Student: The target is a type II toxin-antitoxin system prevent-host-death family antitoxin from Streptomyces.

Target sequence: MTAPKPEAQERIADARNALADVINRARYTDETTVLTHRKKRVAAVVSIEFYERALAALDEQRSPVGSRIQPDVAKD

Starting minibinder: GNDYVAIILSFPLDDDDDDDEYVRIAVVVYDDGGGGPVSTVGMRLPRSMPPEKAREIKKKAAEFKKSPSVEAALDFLEAIYSIINQ

Computed backbone of the complex, before any changes:
Amino acid sequence: MTAPKPEAQERIADARNALADVINRARYTDETTVLTHRKKRVAAVVSIEFYERALAALDEQRSPVGSRIQPDVAKD
Amino acid sequence: GNDYVAIILSFPLDDDDDDDEYVRIAVVVYDDGGGGPVSTVGMRLPRSMPPEKAREIKKKAAEFKKSPSVEAALDFLEAIYSIINQ
């Protein structure tokens, strides 16, 4: 029972070279990989479950309907 | 079976970091070893975005959706970053 909090930061190029590891960390251990470009954090690769929990948590903390990403979720 | 990876991109369009001046893109990549990858792209582009940049981003999103993968999502992110910072 560890939810290690490694904020693994990788350049996009490095993540591309180790893409299986990035994907597997997100899928199987719920680990986030923060992607950088020109030393700026530009994205994060997360599990879909983490993403959905984050959206739900933001909605529960409600301030006025705040900025949210609204993906087209395939419900099929 | 059904495995998902979400990639979340959010950064200011310019120096306007008000709550409605961010580009926010969520890319969900679904990697099903049997059926091949599928994806969903949700975008929230601010109304102040120059129309030519918005058009370019939407074109890149359409290109990504034709052949989705996590690797293609990285290409998409790099392209978006470049468009926004032109």

All structures and binding effects here are predicted by computation rather than measured.

For the first round, explain what A6W+E78K in the binder does to binding.

Tutor: It is predicted to impair binding greatly. In the starting design, our reference, A6 makes a backbone hydrogen bond with target V46 and rests against target Y51. E78 touches target I12 and forms a salt bridge with target R16. The variant has no reliable bound structure. Tryptophan may crowd the strand pairing and lysine may repel the arginine, but their effects cannot be separated.

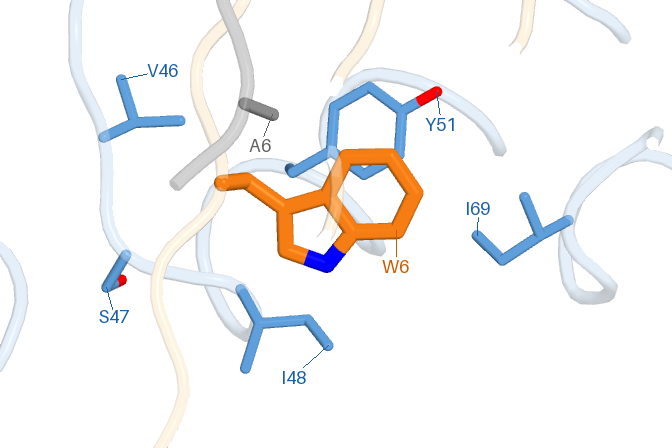
A6W, with the old side chain gray, the new one orange, and target residues including V46 and Y51 blue. These views use one predicted model apiece and draw its polar contacts as dashes; the discussion ignores those that don't recur across predictions.

Student: Would D3N+E71A tighten or loosen the grip on the target?

Tutor: Neither, the model suggests. Binder position 3, in a loop, trades a salt bridge with target R27 for contact with target I48. E71 only grazes target R16 and L19, so alanine has little to lose.

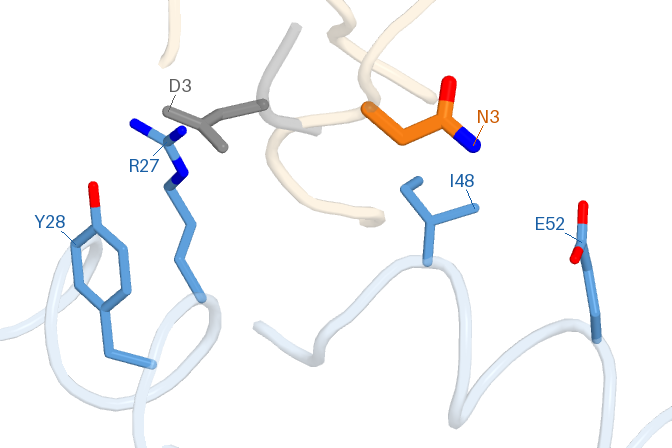
D3N near target R27, Y28, I48 and E52.

Student: Sort S10T+L74A: stronger binder, weaker binder, or no change?

Tutor: A much weaker binder, by prediction. S10 only brushes target V42, whereas L74, on the binder's second helix, lies against target R16. The variant cannot be placed with confidence. Losing leucine's nonpolar bulk is a plausible cause, though S10T may contribute.

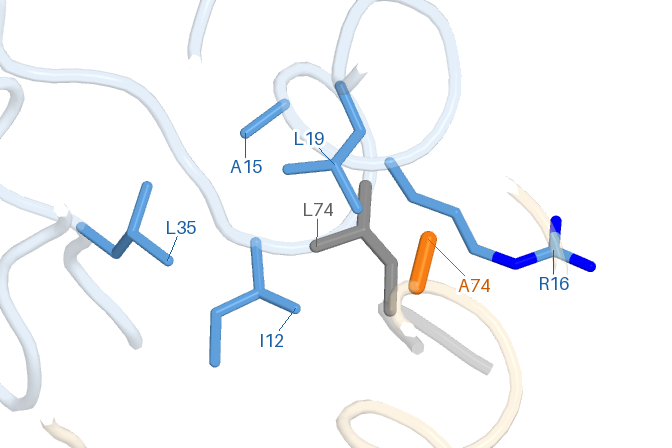
L74A among target I12, A15, R16, L19 and L35.

Student: What does I8N+I25K do to the strength of the complex?

Tutor: It weakens the modelled complex, leaving no dependable pose. I8, on the binder's first strand, pairs its backbone with target A44 and touches target Y51, a setting that probably suits polar asparagine poorly. I25 has no lasting target contact, but lysine there could disturb the binder's fold.

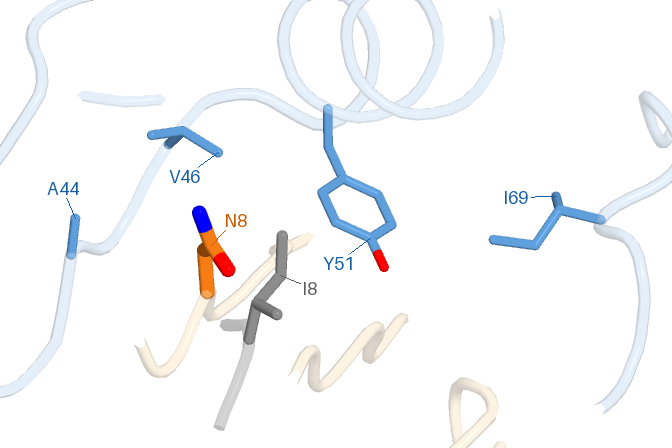
I8N beside target A44, V46 and Y51.

Student: Explain how I8L+L77A affects binding.

Tutor: It enhances predicted binding and becomes the reference. L8 keeps the backbone bond to target A44 and the contact with target Y51, and also reaches target V46, perhaps because leucine branches farther from the backbone. Shrinking L77 gives up target A43. Elsewhere, binder L74 gains target I12 and binder E78 gains target H37, while binder Y81 loses target V42. Neither mutation can take sole credit.

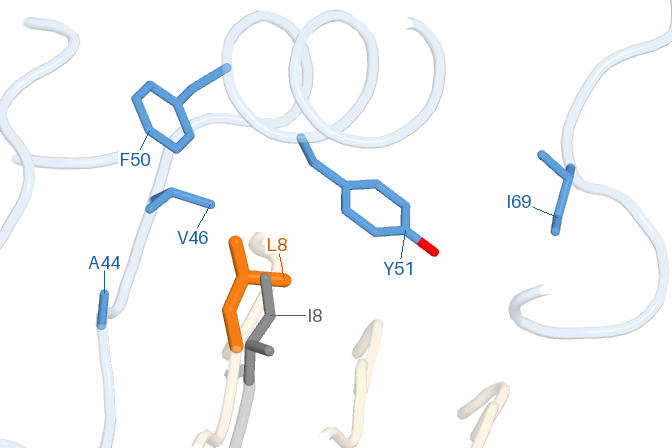
I8L with target A44, V46, F50 and Y51.

Student: Would Y4G+S82D make the grip tighter or looser?

Tutor: Tighter, in the prediction, so both mutations join the reference. Y4 leans on target I48, which glycine hardly reaches. D82 skims target H37 and R38, where serine has no steady contact. A negative charge near arginine might help, but these contacts do not really explain the gain.

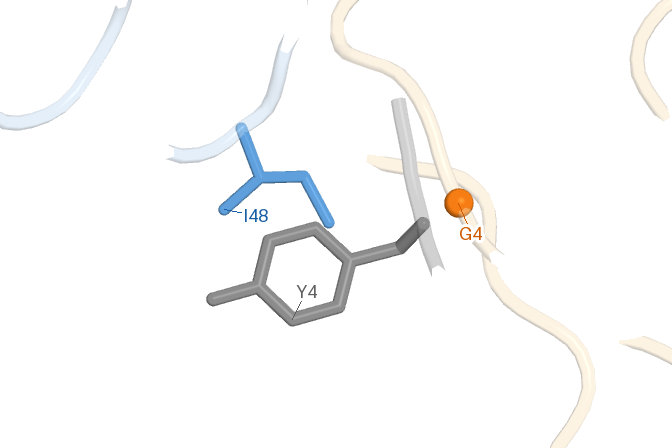
Y4G next to target I48.

Student: Where does D3N+E71A fall on this reference: stronger, weaker or unchanged?

Tutor: Predicted binding is about unchanged, so the reference stays. The binder again loses its salt bridge to target R27, and A71 just grazes target L19. That loop charge appears dispensable.

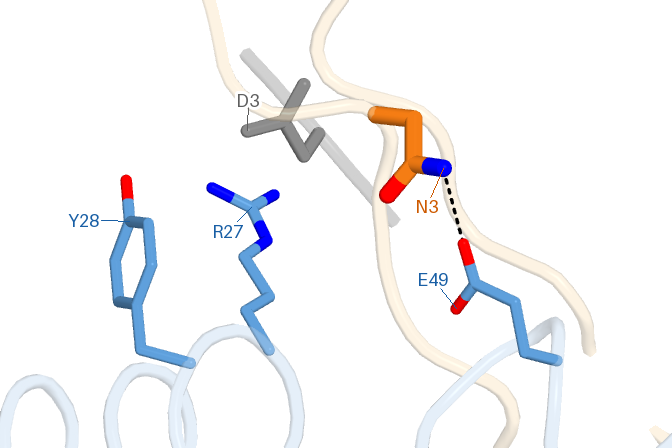
D3N near target R27, Y28 and E49.

Student: What does A6M+A77V do to the complex's strength?

Tutor: It weakens it sharply in the model. M6 keeps the backbone bond to target V46 and adds packing there, but the binder shifts. Its second helix gains contacts with target A15 and L19, while binder V5, L8 and A26 lose target I23, V46 and Y51, respectively. V77, like alanine, scarcely meets target I12. Bulk at position 6 may displace the sheet, although valine could share the blame.

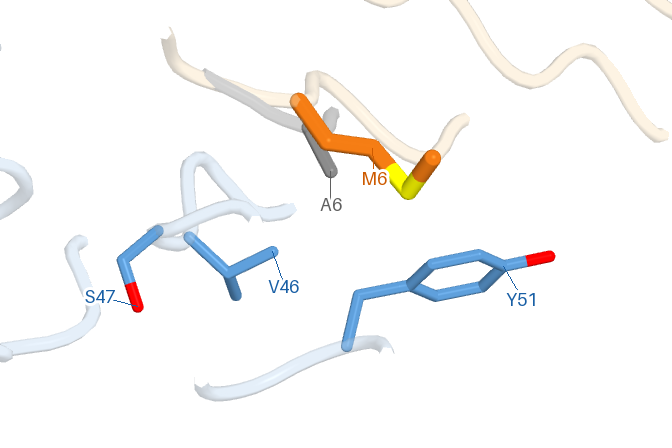
A6M beside target V46, S47 and Y51.

Student: Explain what D3N+E71S does to binding.

Tutor: It leaves computed binding essentially unchanged and is not kept. N3 replaces the salt bridge to target R27 with a hydrogen bond, and S71 stays at the fringe, brushing target L19.

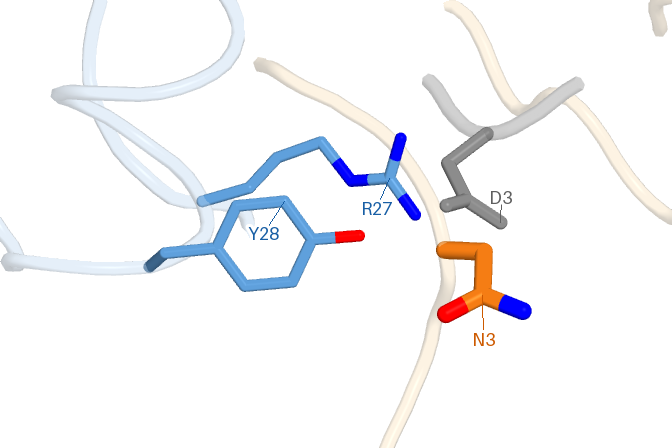
D3N with target R27 and Y28.

Student: Would G42Y+E78Y tighten or loosen the grip?

Tutor: It is expected to loosen it. Y78 still touches target I12 and H37, but exchanges the salt bridge with target R16 for a hydrogen bond to the backbone of target A13. Binder Y42 makes only glancing contact with target Y51. The new bond may be a poor substitute for the charge pair.

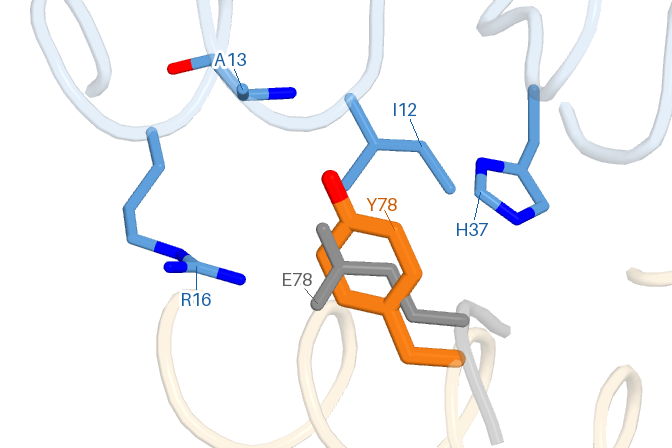
E78Y among target I12, A13, R16 and H37.

Student: Is K65N+L74N a stronger binder, a weaker one, or no different?

Tutor: Far weaker, as modelled, with no trustworthy bound arrangement. K65 makes no regular target contact, while L74 nestles against target I12 and R16. Leucine can cover isoleucine and the hydrocarbon stem of arginine, which short, polar asparagine does poorly. Together with the L74A round, this suggests a need for hydrophobic bulk.

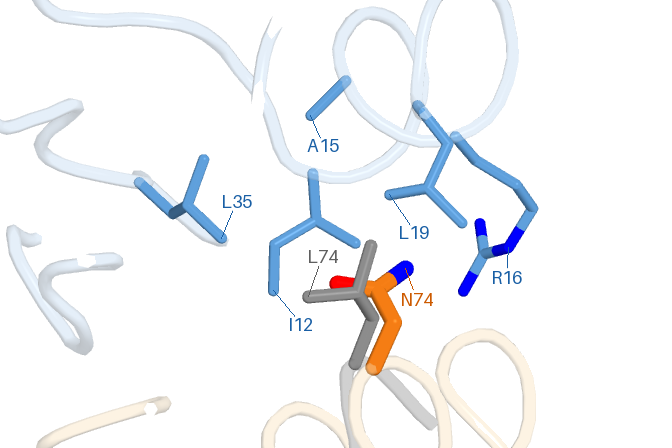
L74N, laid onto the earlier design's pose, near target I12, R16 and L35.

Student: What happens to the strength of the complex with L9I+S10N?

Tutor: Its predicted strength falls. L9 sits against target A43, whereas isoleucine only skims target V42 and A43. N10 retains serine's backbone bond to target V42, and binder L74 gains target A15. Looser strand packing or the larger asparagine could be responsible.

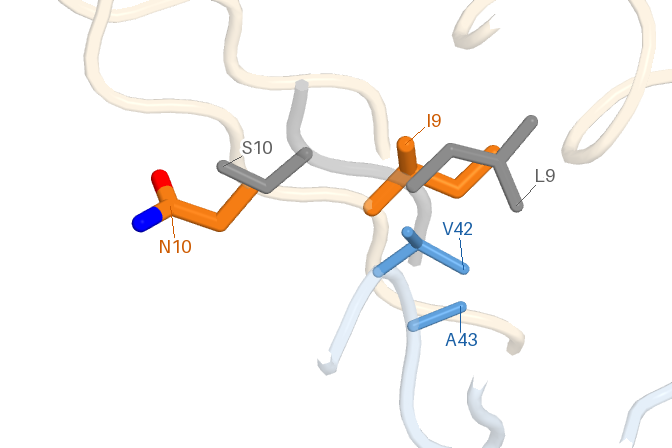
L9I+S10N alongside target V42 and A43.

Student: Explain the effect of L8V+Y81E on binding.

Tutor: It severely impairs predicted binding. V8 holds on to target A44 and Y51 but no longer reaches target V46. Y81 spreads across target H37, R38 and K40, and glutamate keeps only the histidine. Both sites lose packing, and a negative charge near those basic residues apparently cannot compensate.

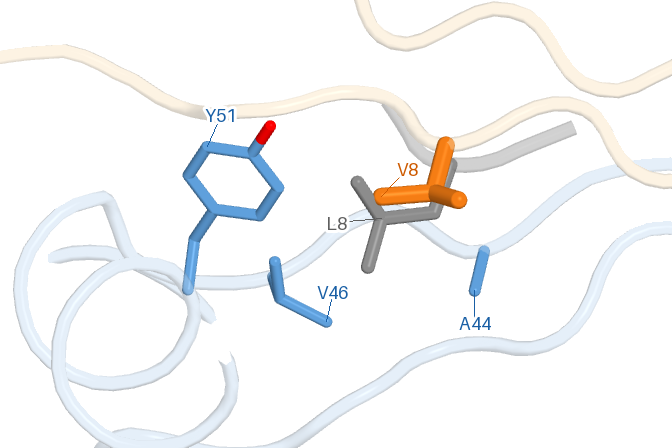
L8V with target A44, V46 and Y51.

Student: Does Y30R+P37V tighten the grip or loosen it?

Tutor: It tightens the modelled grip and becomes the reference. On the binder's second strand, R30 settles against target I48, where tyrosine has no stable contact. Arginine's long stem can provide such nonpolar packing. Binder position 37 has no steady target contact before or after, though replacing proline might help its strand form.

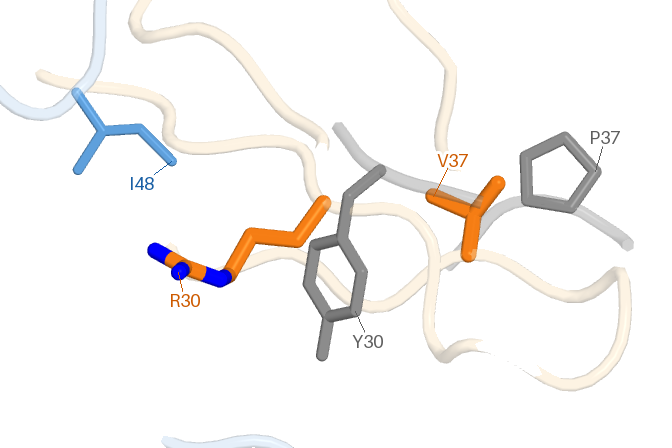
Y30R+P37V with target I48.

Student: Sort L9I+A26P: stronger, weaker or no change?

Tutor: No real change is predicted, and the reference stands. I9 again eases off target A43, while P26 keeps alanine's contact with target Y51. Other contacts trade off: binder I7 loses target V45, for example, while binder D82 gains a hydrogen bond to target H37. So L9I can be tolerated in some combinations.

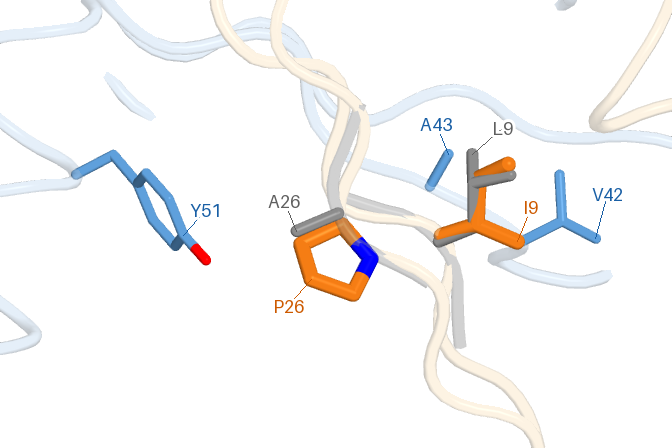
L9I+A26P near target V42, A43 and Y51.

Student: What does S39Y+V41K do to the strength of the complex?

Tutor: It weakens it, according to the prediction. Neither original residue, on the binder's third strand, steadily touches the target, nor does Y39. K41 gains target Y51, and binder N2 bonds to the backbone of target R27. These added contacts leave the decline unexplained.

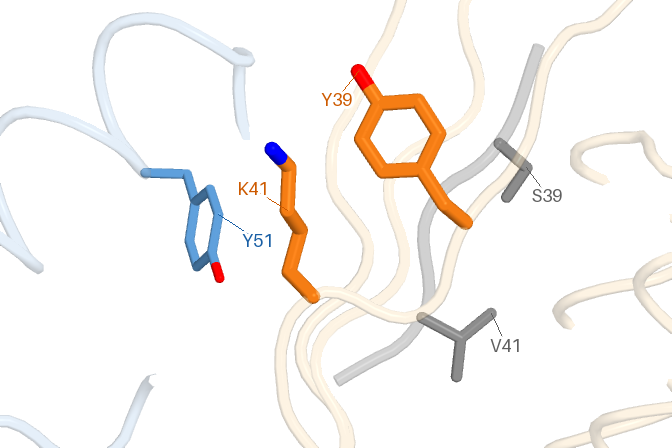
S39Y+V41K near target Y51, with the old binder laid onto the new pose.

Student: Explain what A6Y+V70I does to binding.

Tutor: It greatly impairs computed binding. Y6 keeps target V46 and Y51, and I70 keeps target L19 and I23, yet binder I7 loses target V45 and binder V28 loses target Y51. Tryptophan, methionine and tyrosine at position 6 all accompany large losses, suggesting limited room, although each comes with another mutation.

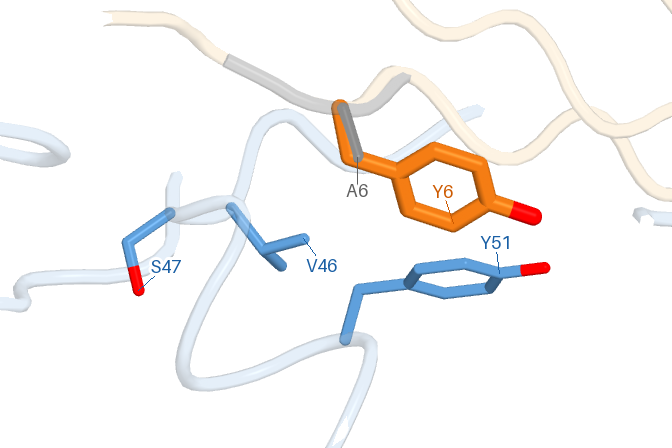
A6Y beside target V46, S47 and Y51.

Student: Would I7V+V29I tighten or loosen the hold?

Tutor: Neither is expected, so it is not carried forward. V7 has only a light touch on target V45, where isoleucine packs, and binder V5 loses target I23 and V45. I29 just reaches target I48. A new salt bridge from binder R30 to target E52 may offset the losses.

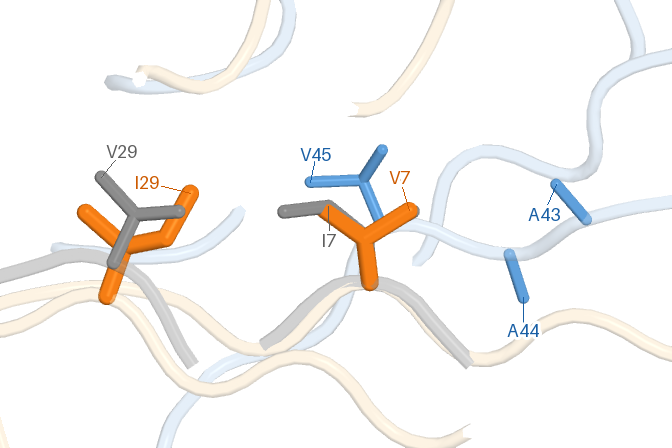
I7V+V29I with target A43, A44 and V45.

Student: Which bin takes K65F+E78Y: stronger, weaker or no change?

Tutor: Weaker, by prediction. Binder position 65 still has no steady target contact, and Y78 again swaps the salt bridge with target R16 for a bond to the backbone of target A13. Binder E71 picks up a bridge to that arginine, but binder I7 and Y81 lose target V45 and K40, respectively. Both E78Y pairs fare worse, which points toward glutamate being preferred.

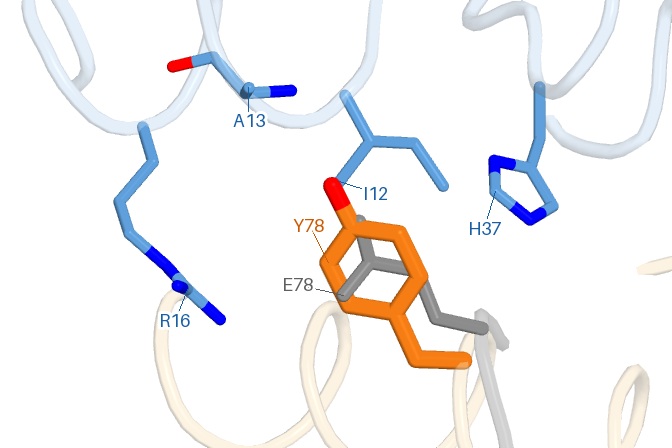
E78Y near target I12, A13, R16 and H37.

Student: Which design comes out best overall?

Tutor: The one carrying Y4G+I8L+Y30R+P37V+L77A+S82D. It is predicted to bind far better than the start, with a confidently modelled interface.

Final sequence: GNDGVAILLSFPLDDDDDDDEYVRIAVVVRDDGGGGVVSTVGMRLPRSMPPEKAREIKKKAAEFKKSPSVEAALDFAEAIYDIINQ

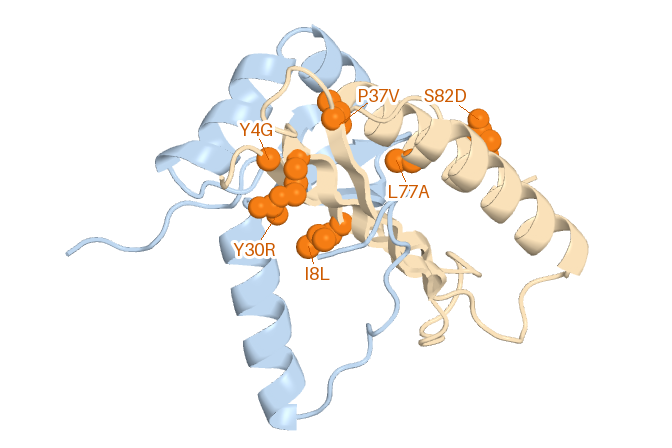
The final complex, with the target pale blue, the binder pale orange and side chains that differ from the start as orange spheres.

Student: What does this target want from a binder?

Tutor: The predictions favor a strand paired with the target's own, with backbone bonds from binder A6, L8 and S10 to target V46, A44 and V42. They favor a small side chain at position 6, and leucine at 8 to reach target V46 and Y51. Nonpolar V5, I7, L9 and F11 extend the binder's packing, and its A26, V28 and R30 cover the patch formed by target I48 and Y51.

On the binder's second helix, they favor nonpolar V70 against target L19 and I23, leucine at 74 against target I12, R16 and L35, acidic D75 and E78 beside target R16, and aromatic Y81 across target H37, R38 and K40. The charges at binder positions 3 and 71 seem optional.

Since the mutations come in pairs, single-position lessons remain inferences. Still, the predictions argue against bulk at 6, short or polar residues at 8 and 74, and giving up the glutamate at 78 or the ring at 81.